The site on this Cyclic-phosphate processing Receiver domain-containing protein posed a mixed chemical problem. Its loops placed a cluster of carboxylates beside exposed aliphatic side chains and glycine backbone, so a binder had to cover nonpolar surface while compensating polar groups for the water they lost.

Target sequence: MGIYKLFLDDIREVSTVYPSLSNDDFIIVRNFEDFKQVIIEKGLPSFISFDNDLGLNPDGTLAPDGYTATKWLVYESGLDLKELKFKVHSANPVAKKQIESLLNNYIQFLNKS

Starting nanobody sequence: EVQLVESGGGLVKPGGSLRLSCAASGFTFSDYIMAWFRQAPGKEREFVSAINSRGITYYADSVKGRFTISRDNAKNSLYLQMNSLRAEDTAVYYCAAIWQSKSDPPYPYWGQGTLVTVSS

Computed backbone of the complex, before any changes:
Amino acid sequence: MGIYKLFLDDIREVSTVYPSLSNDDFIIVRNFEDFKQVIIEKGLPSFISFDNDLGLNPDGTLAPDGYTATKWLVYESGLDLKELKFKVHSANPVAKKQIESLLNNYIQFLNKS
Amino acid sequence: EVQLVESGGGLVKPGGSLRLSCAASGFTFSDYIMAWFRQAPGKEREFVSAINSRGITYYADSVKGRFTISRDNAKNSLYLQMNSLRAEDTAVYYCAAIWQSKSDPPYPYWGQGTLVTVSS
Repeated sequence: MGIYKLFLDDIREVSTVYPSLSNDDFIIVRNFEDFKQVIIEKGLPSFISFDNDLGLNPDGTLAPDGYTATKWLVYESGLDLKELKFKVHSANPVAKKQIESLLNNYIQFLNKS
Repeated sequence: EVQLVESGGGLVKPGGSLRLSCAASGFTFSDYIMAWFRQAPGKEREFVSAINSRGITYYADSVKGRFTISRDNAKNSLYLQMNSLRAEDTAVYYCAAIWQSKSDPPYPYWGQGTLVTVSS
């Protein structure tokens, strides 16, 4: 587990979501590919704040979203998530529930096995 | 039933301006990503601009600085202000919509289009 916090959001600054914090408290990634690359290079962060809507690809289609990043973390990364702390700062209630449920259920499973 | 109806197309000289409108019905407009695409004769449809439910705007490089997308959620309407028009902007312009998750096709809802002709 790396000694860093990760903020996944295509546009916003950290203080917009967490008024007492700043960008200096986080590594900020703006898309799914940079999310993966930072974690591959630096290991699992101690904390992740997820947005879901990560904007559009150049062709106008939806870019891979925060739920896609969550699925990669759980199913593909191979990392031990037992100690991971996280929040979902998305205003999308469906996406928030999907991300929270996947991570909470998986971490609970790891801790009870 | 989802309906998207474009208007405001026409003939304009290079350097001129047009404002396109798209009237939307059949869905909760404020929750959708709204977009403009265009298709020139003999070419594939291409992305022009989009605006998400939070008001964040996206532009293709070819139109950035010349076109401005906006939405009026109270009127269920999408707009495209096109300034400094060029001959290469000649196309049928389409309004499109996608809800907050990926779909197949990527934009499942489309209007019929409005023709913009930029010619001397």

All structures and outcomes here were computed, and none was confirmed by experiment. Numbering runs sequentially along each chain and follows no antibody scheme.

In the starting model, Arg54 of the binder's CDR2 loop met the acidic cluster, Ile56 lay against target Ile11, and Tyr58 covered target Gly55 and Leu56. Framework Phe47 rested on target Leu56, Asp59 and Gly60, while CDR3 ran along target Gly60, Thr61 and Leu62. Each mutant was built on and compared with the current lead, initially this design.

## Mutant 1: R54L

R54L was predicted to destabilize the complex. Binder Arg54 had formed salt bridges with target Asp10, Asp51 and Asp53, despite sitting near the like charge of target Arg12. The mutant could not be placed reliably, but leucine offers carboxylates neither charge nor hydrogen bonds, which suggested that the guanidinium group was worth the nearby repulsion.

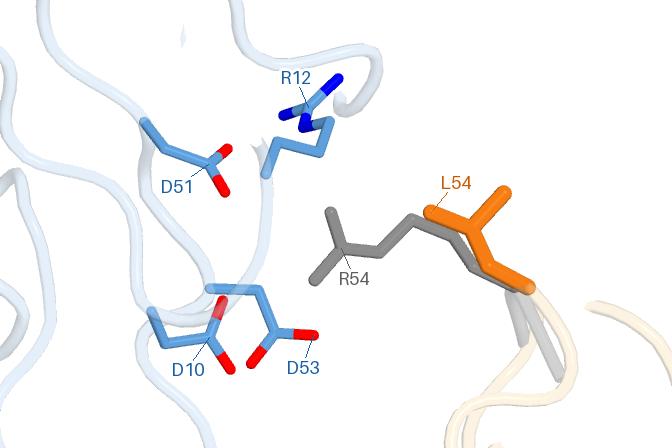
R54L is overlaid on the earlier pose, with the old side chain gray, the new one orange, and target Asp10, Arg12, Asp51 and Asp53 blue. Each close-up shows one of several predicted models, with close polar atoms joined by dashes; the text follows the consensus of the predictions, so the two can differ.

## Mutant 2: R54K/Y58L/Q100L

R54K/Y58L/Q100L ranked lower than the starting design, and its binding geometry was uncertain. Lysine kept the charge of binder Arg54 without its forked hydrogen-bonding group, while Y58L removed the ring lying on target Gly55 and Leu56. CDR3 Gln100 had no steady contact, making the CDR2 swaps likelier causes, though neither was isolated.

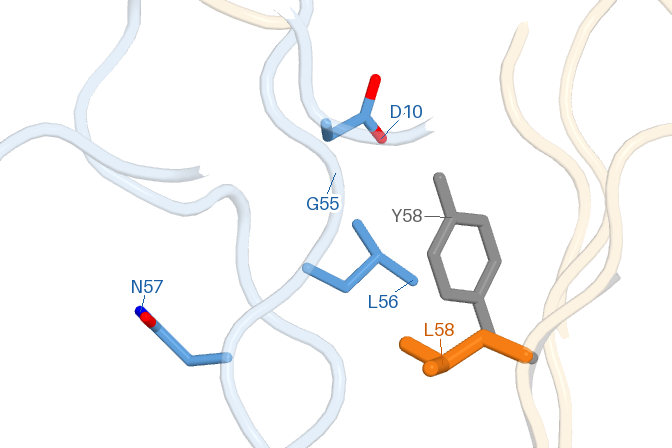
Y58L is overlaid on the earlier pose near target Asp10, Gly55, Leu56 and Asn57.

## Mutant 3: S101W/K102D

S101W/K102D was computed to be unfavorable. In CDR3, Ser101 had grazed target Leu62 and Lys102 had rested against it. No dependable pose emerged. Tryptophan may have been too bulky, or aspartate a poor substitute for lysine's long aliphatic stem beside a leucine.

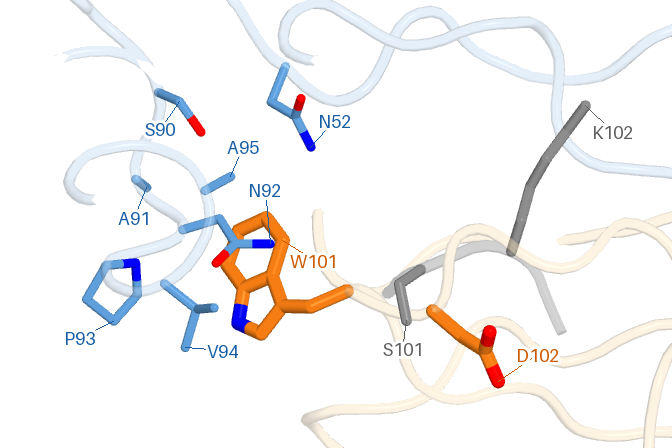
S101W/K102D is superimposed on the earlier pose beside target Asn52 and Ser90 through Ala95.

## Mutant 4: S101M/P106Y

S101M/P106Y ranked about level with the starting design and was not kept. In CDR3, Met101 traded serine's light touch on target Leu62 for packing against target Asn92, while Tyr106 lay on target Thr61 as proline had. Binder Ile33 and Pro105 gained packing on target Leu62, and Pro105 added a backbone hydrogen bond to it. These extra contacts brought no net predicted benefit.

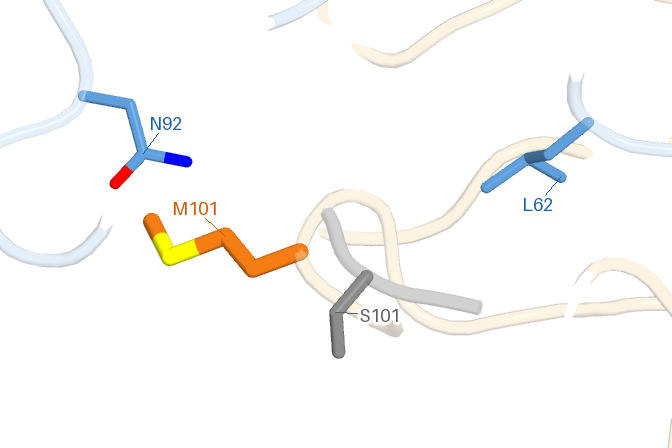
S101M is shown with target Leu62 and Asn92.

## Mutant 5: P106H

With P106H the modelled interface improved, and this mutant became the current lead. His106 only brushed target Thr61, where proline had packed. However, binder Pro105 settled against target Leu62 with a backbone-to-backbone hydrogen bond, and binder Tyr107 gained packing on target Gly60. Removing one of two consecutive prolines may have let CDR3 seat more comfortably. The Pro105 contacts had also appeared in mutant 4, so they alone did not explain the gain.

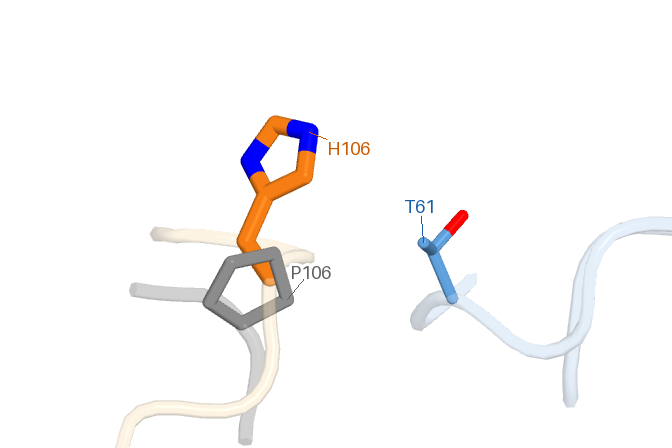
P106H is shown beside target Thr61.

## Mutant 6: Y58N

Y58N was predicted to destabilize the complex strongly relative to the P106H lead. Binder Tyr58 had covered target Gly55 and Leu56, and the mutant had no trustworthy placement. Glycine leaves backbone open to a broad, flat side chain, and the small amide probably could not replace the full tyrosine there.

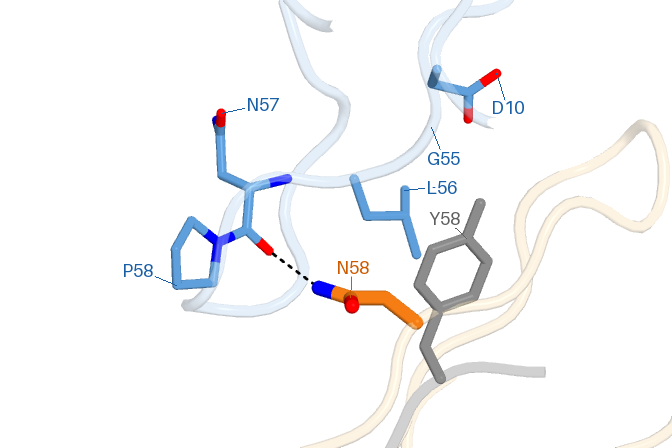
Y58N is shown with target Asp10 and Gly55 through Pro58.

## Mutant 7: Y58F/I98R/K102S

Y58F/I98R/K102S ranked far below the current lead. Binder position 58 kept its ring but lost its hydroxyl, arginine replaced the CDR3 isoleucine against target Leu62, and serine replaced a lysine that now only skimmed target Asp65. Charge beside the leucine was a plausible cost, but with three swaps and an unresolved pose, a role for the hydroxyl remained possible.

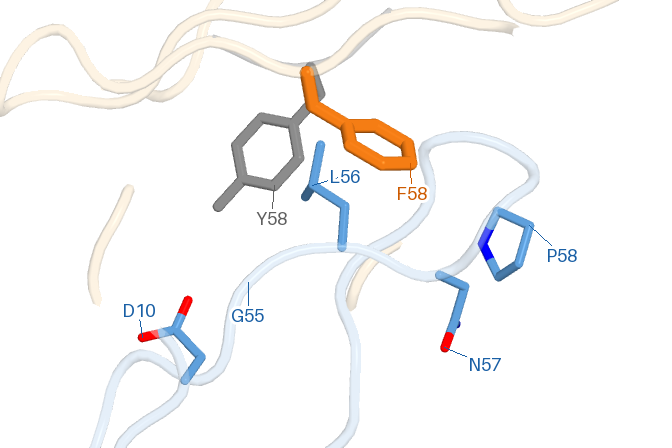
Y58F is laid onto the earlier pose near target Asp10 and Gly55 through Pro58.

## Mutant 8: I98R/S101R

The modelled interface deteriorated sharply with I98R/S101R. Binder Ile98 had made nonpolar contact with target Leu62, whereas Ser101 had no consistent partner. The new contacts could not be assigned. A second large loss involving I98R suggested that this spot suited a hydrophobic residue, although that swap was never tested alone.

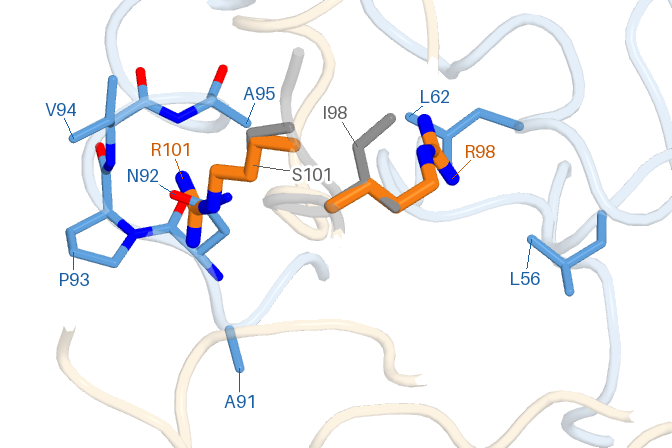
I98R/S101R is overlaid on the earlier pose with target Leu56, Leu62 and Ala91 through Ala95.

## Mutant 9: K102R/D104G/H106G

K102R/D104G/H106G was computed to be highly unfavorable. The original CDR3 residues had only glancing contacts with target Asp65, Leu62 and Thr61, respectively, too light to explain the loss. The mutant had no well-defined pose, and two new glycines may have made the loop too flexible.

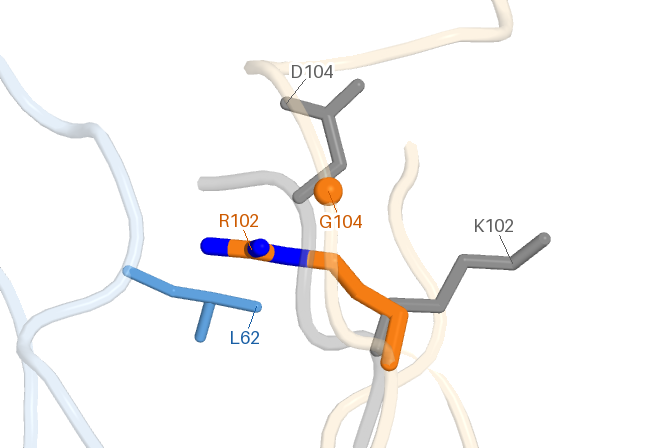
K102R/D104G is shown near target Leu62.

## Mutant 10: A50Y/I56F

A50Y/I56F ranked much lower than the current lead. In CDR2, Ala50 had just reached target Leu56, and Ile56 had leaned on target Ile11. Both swaps added aromatic bulk, so crowding was a reasonable inference, though there was no reliable model to confirm it.

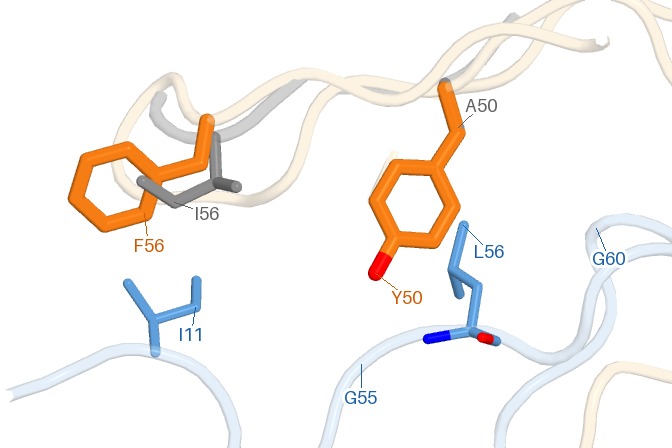
A50Y/I56F is superimposed on the earlier pose with target Ile11, Gly55, Leu56 and Gly60.

## Mutant 11: S101N/K102S

S101N/K102S was predicted to stabilize the complex and joined P106H in the current lead. Where binder Ser101 had lacked a steady partner, Asn101 hydrogen-bonded to target Asn92. Position 102 exchanged a faint contact with target Asp65 for one with target Leu62, and binder Asn52 gained a hydrogen bond to target Asp53. Asparagine's longer reach and its ability to pair with another amide may have helped, but the two swaps were not separated.

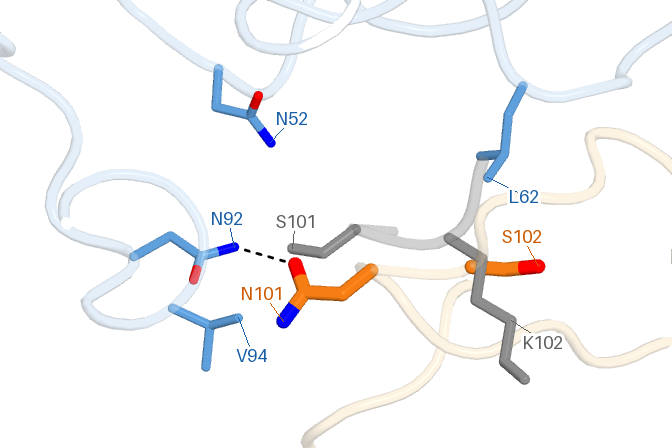
S101N/K102S is shown with the target's Asn52, Leu62, Asn92 and Val94.

## Mutant 12: Y107N

Against the new lead, Y107N was computed to be strongly unfavorable. CDR3 Tyr107 had both packed against target Gly60 and hydrogen-bonded to its backbone. The mutant's position remained uncertain, but asparagine was probably too short to supply the ring's surface or the hydroxyl's reach.

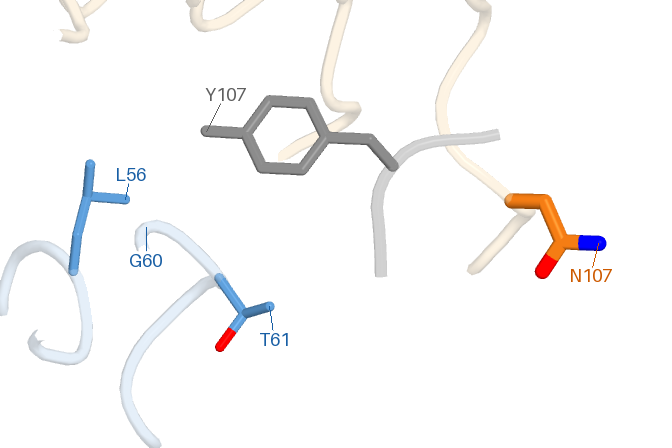
Y107N is laid onto the earlier pose beside target Leu56, Gly60 and Thr61.

## Mutant 13: Y58G/S102Y

With Y58G/S102Y the modelled interface deteriorated severely, leaving no credible pose. Glycine removed the binder side chain covering target Gly55 and Leu56, while tyrosine enlarged a serine that had grazed target Leu62. The result agreed with Y58N, although S102Y could also have contributed.

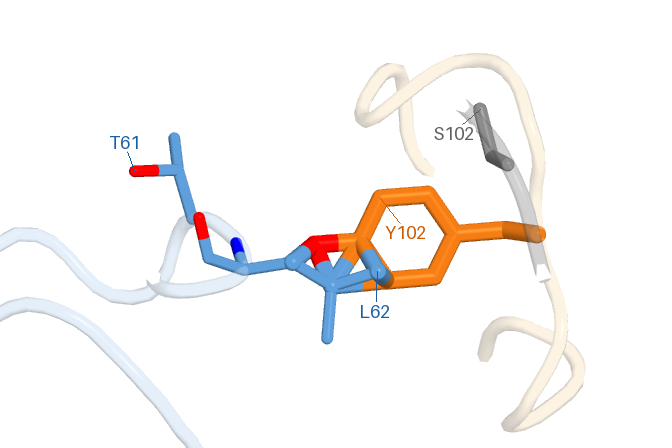
S102Y is shown beside target Thr61 and Leu62.

## Mutant 14: I33Y/Y107S

I33Y/Y107S ranked lower than the current lead. In CDR1, Ile33 had only brushed target Leu56 and Leu62, whereas Tyr33 packed against both and against target Asp53, to which it also hydrogen-bonded. Binder Phe47 gained packing on target Leu56, and binder Ser102 packed against target Leu62 and bonded to the backbone of target Ala63.

Ser107, however, lost both of tyrosine's interactions with target Gly60, and binder Pro105 lost its packing and backbone bond with target Leu62. These CDR3 losses apparently outweighed the gains, leaving the value of I33Y alone unknown.

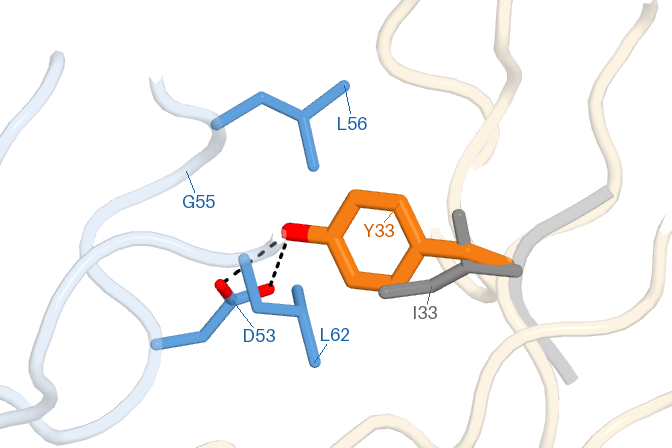
I33Y is shown with target Asp53, Gly55, Leu56 and Leu62.

## Mutant 15: Y58L/D104G

Y58L/D104G was predicted to destabilize the complex greatly, and its contacts could not be determined. Leucine, though hydrophobic, may have fitted poorly where binder Tyr58 had lain across target Gly55 and Leu56. Binder Asp104 had scarcely met target Leu62, but glycine there could also have loosened CDR3.

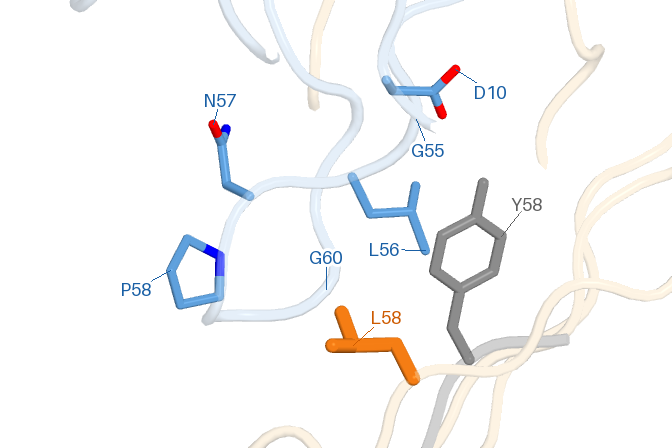
Y58L is shown with target Asp10, Gly55 through Pro58, and Gly60.

## Mutant 16: N52D/Q100R/S103E

N52D/Q100R/S103E was computed to be strongly favorable and became the current lead. Two CDR3 positions that had lacked steady contacts were now engaged: Arg100 lay against target Asn92, and Glu103 formed a salt bridge with Lys71 on a target helix. In CDR2, Asp52 lost asparagine's hydrogen bond to target Asp53.

Binder Arg54 regained a salt bridge with target Asp10, bonded to the backbone of target Asp53 and no longer sat close to target Arg12. Binder Ile33 also packed against target Leu56. Better charge pairing and a wider footprint probably contributed, but no single swap could be credited.

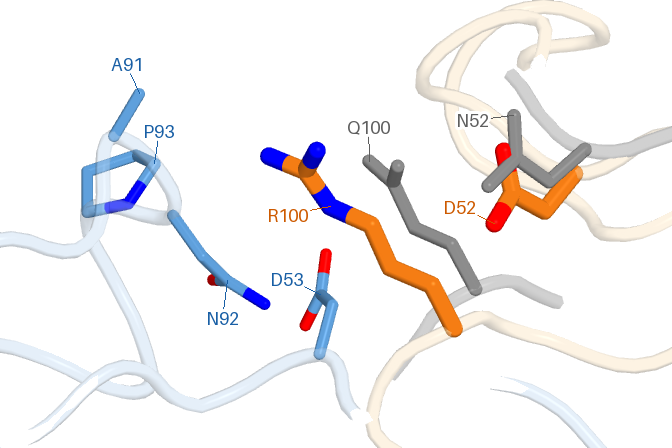
N52D/Q100R is shown with target Asp53, Ala91, Asn92 and Pro93.

## The final design and what the predictions favored

Mutant 16 was the best design overall. It carried N52D/Q100R/S101N/K102S/S103E/P106H and ranked far higher than the start, with a confidently predicted interface.

Final sequence: EVQLVESGGGLVKPGGSLRLSCAASGFTFSDYIMAWFRQAPGKEREFVSAIDSRGITYYADSVKGRFTISRDNAKNSLYLQMNSLRAEDTAVYYCAAIWRNSEDPHYPYWGQGTLVTVSS

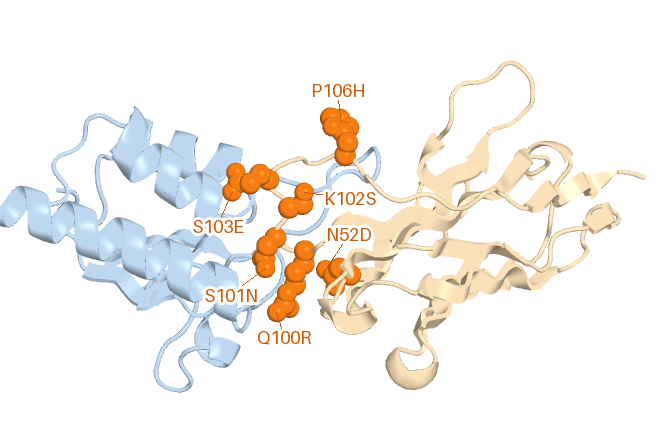
The final complex is shown with the target pale blue, the binder pale orange, and side chains that differ from the start as orange spheres.

The predictions favored a binder with arginine at 54 facing the target's carboxylates, tyrosine at 58 over target Gly55 and Leu56, and tyrosine at 107 against target Gly60. Single swaps supported each of these. Nonpolar binder residues completed the core: Ile33 on target Leu56, Phe47 on target Asp59 and Gly60, Ile56 on target Ile11, and Ile98 and Pro105 on target Leu62, with Pro105 also bonding through its backbone.

Around that core, the models preferred histidine to proline at binder 106. Within combined swaps, they favored a long side chain at 100 and an amide at 101 beside target Asn92, the amide also meeting target Val94, and an acid at 103 opposite target Lys71.

The predictions argued against a hydrophobic replacement for binder Arg54 and against shortening either tyrosine. Less certainly, because the swaps came in groups, they disfavored positive charge at binder 98, aromatic bulk at 50 and 56, and glycine at 104 and 106.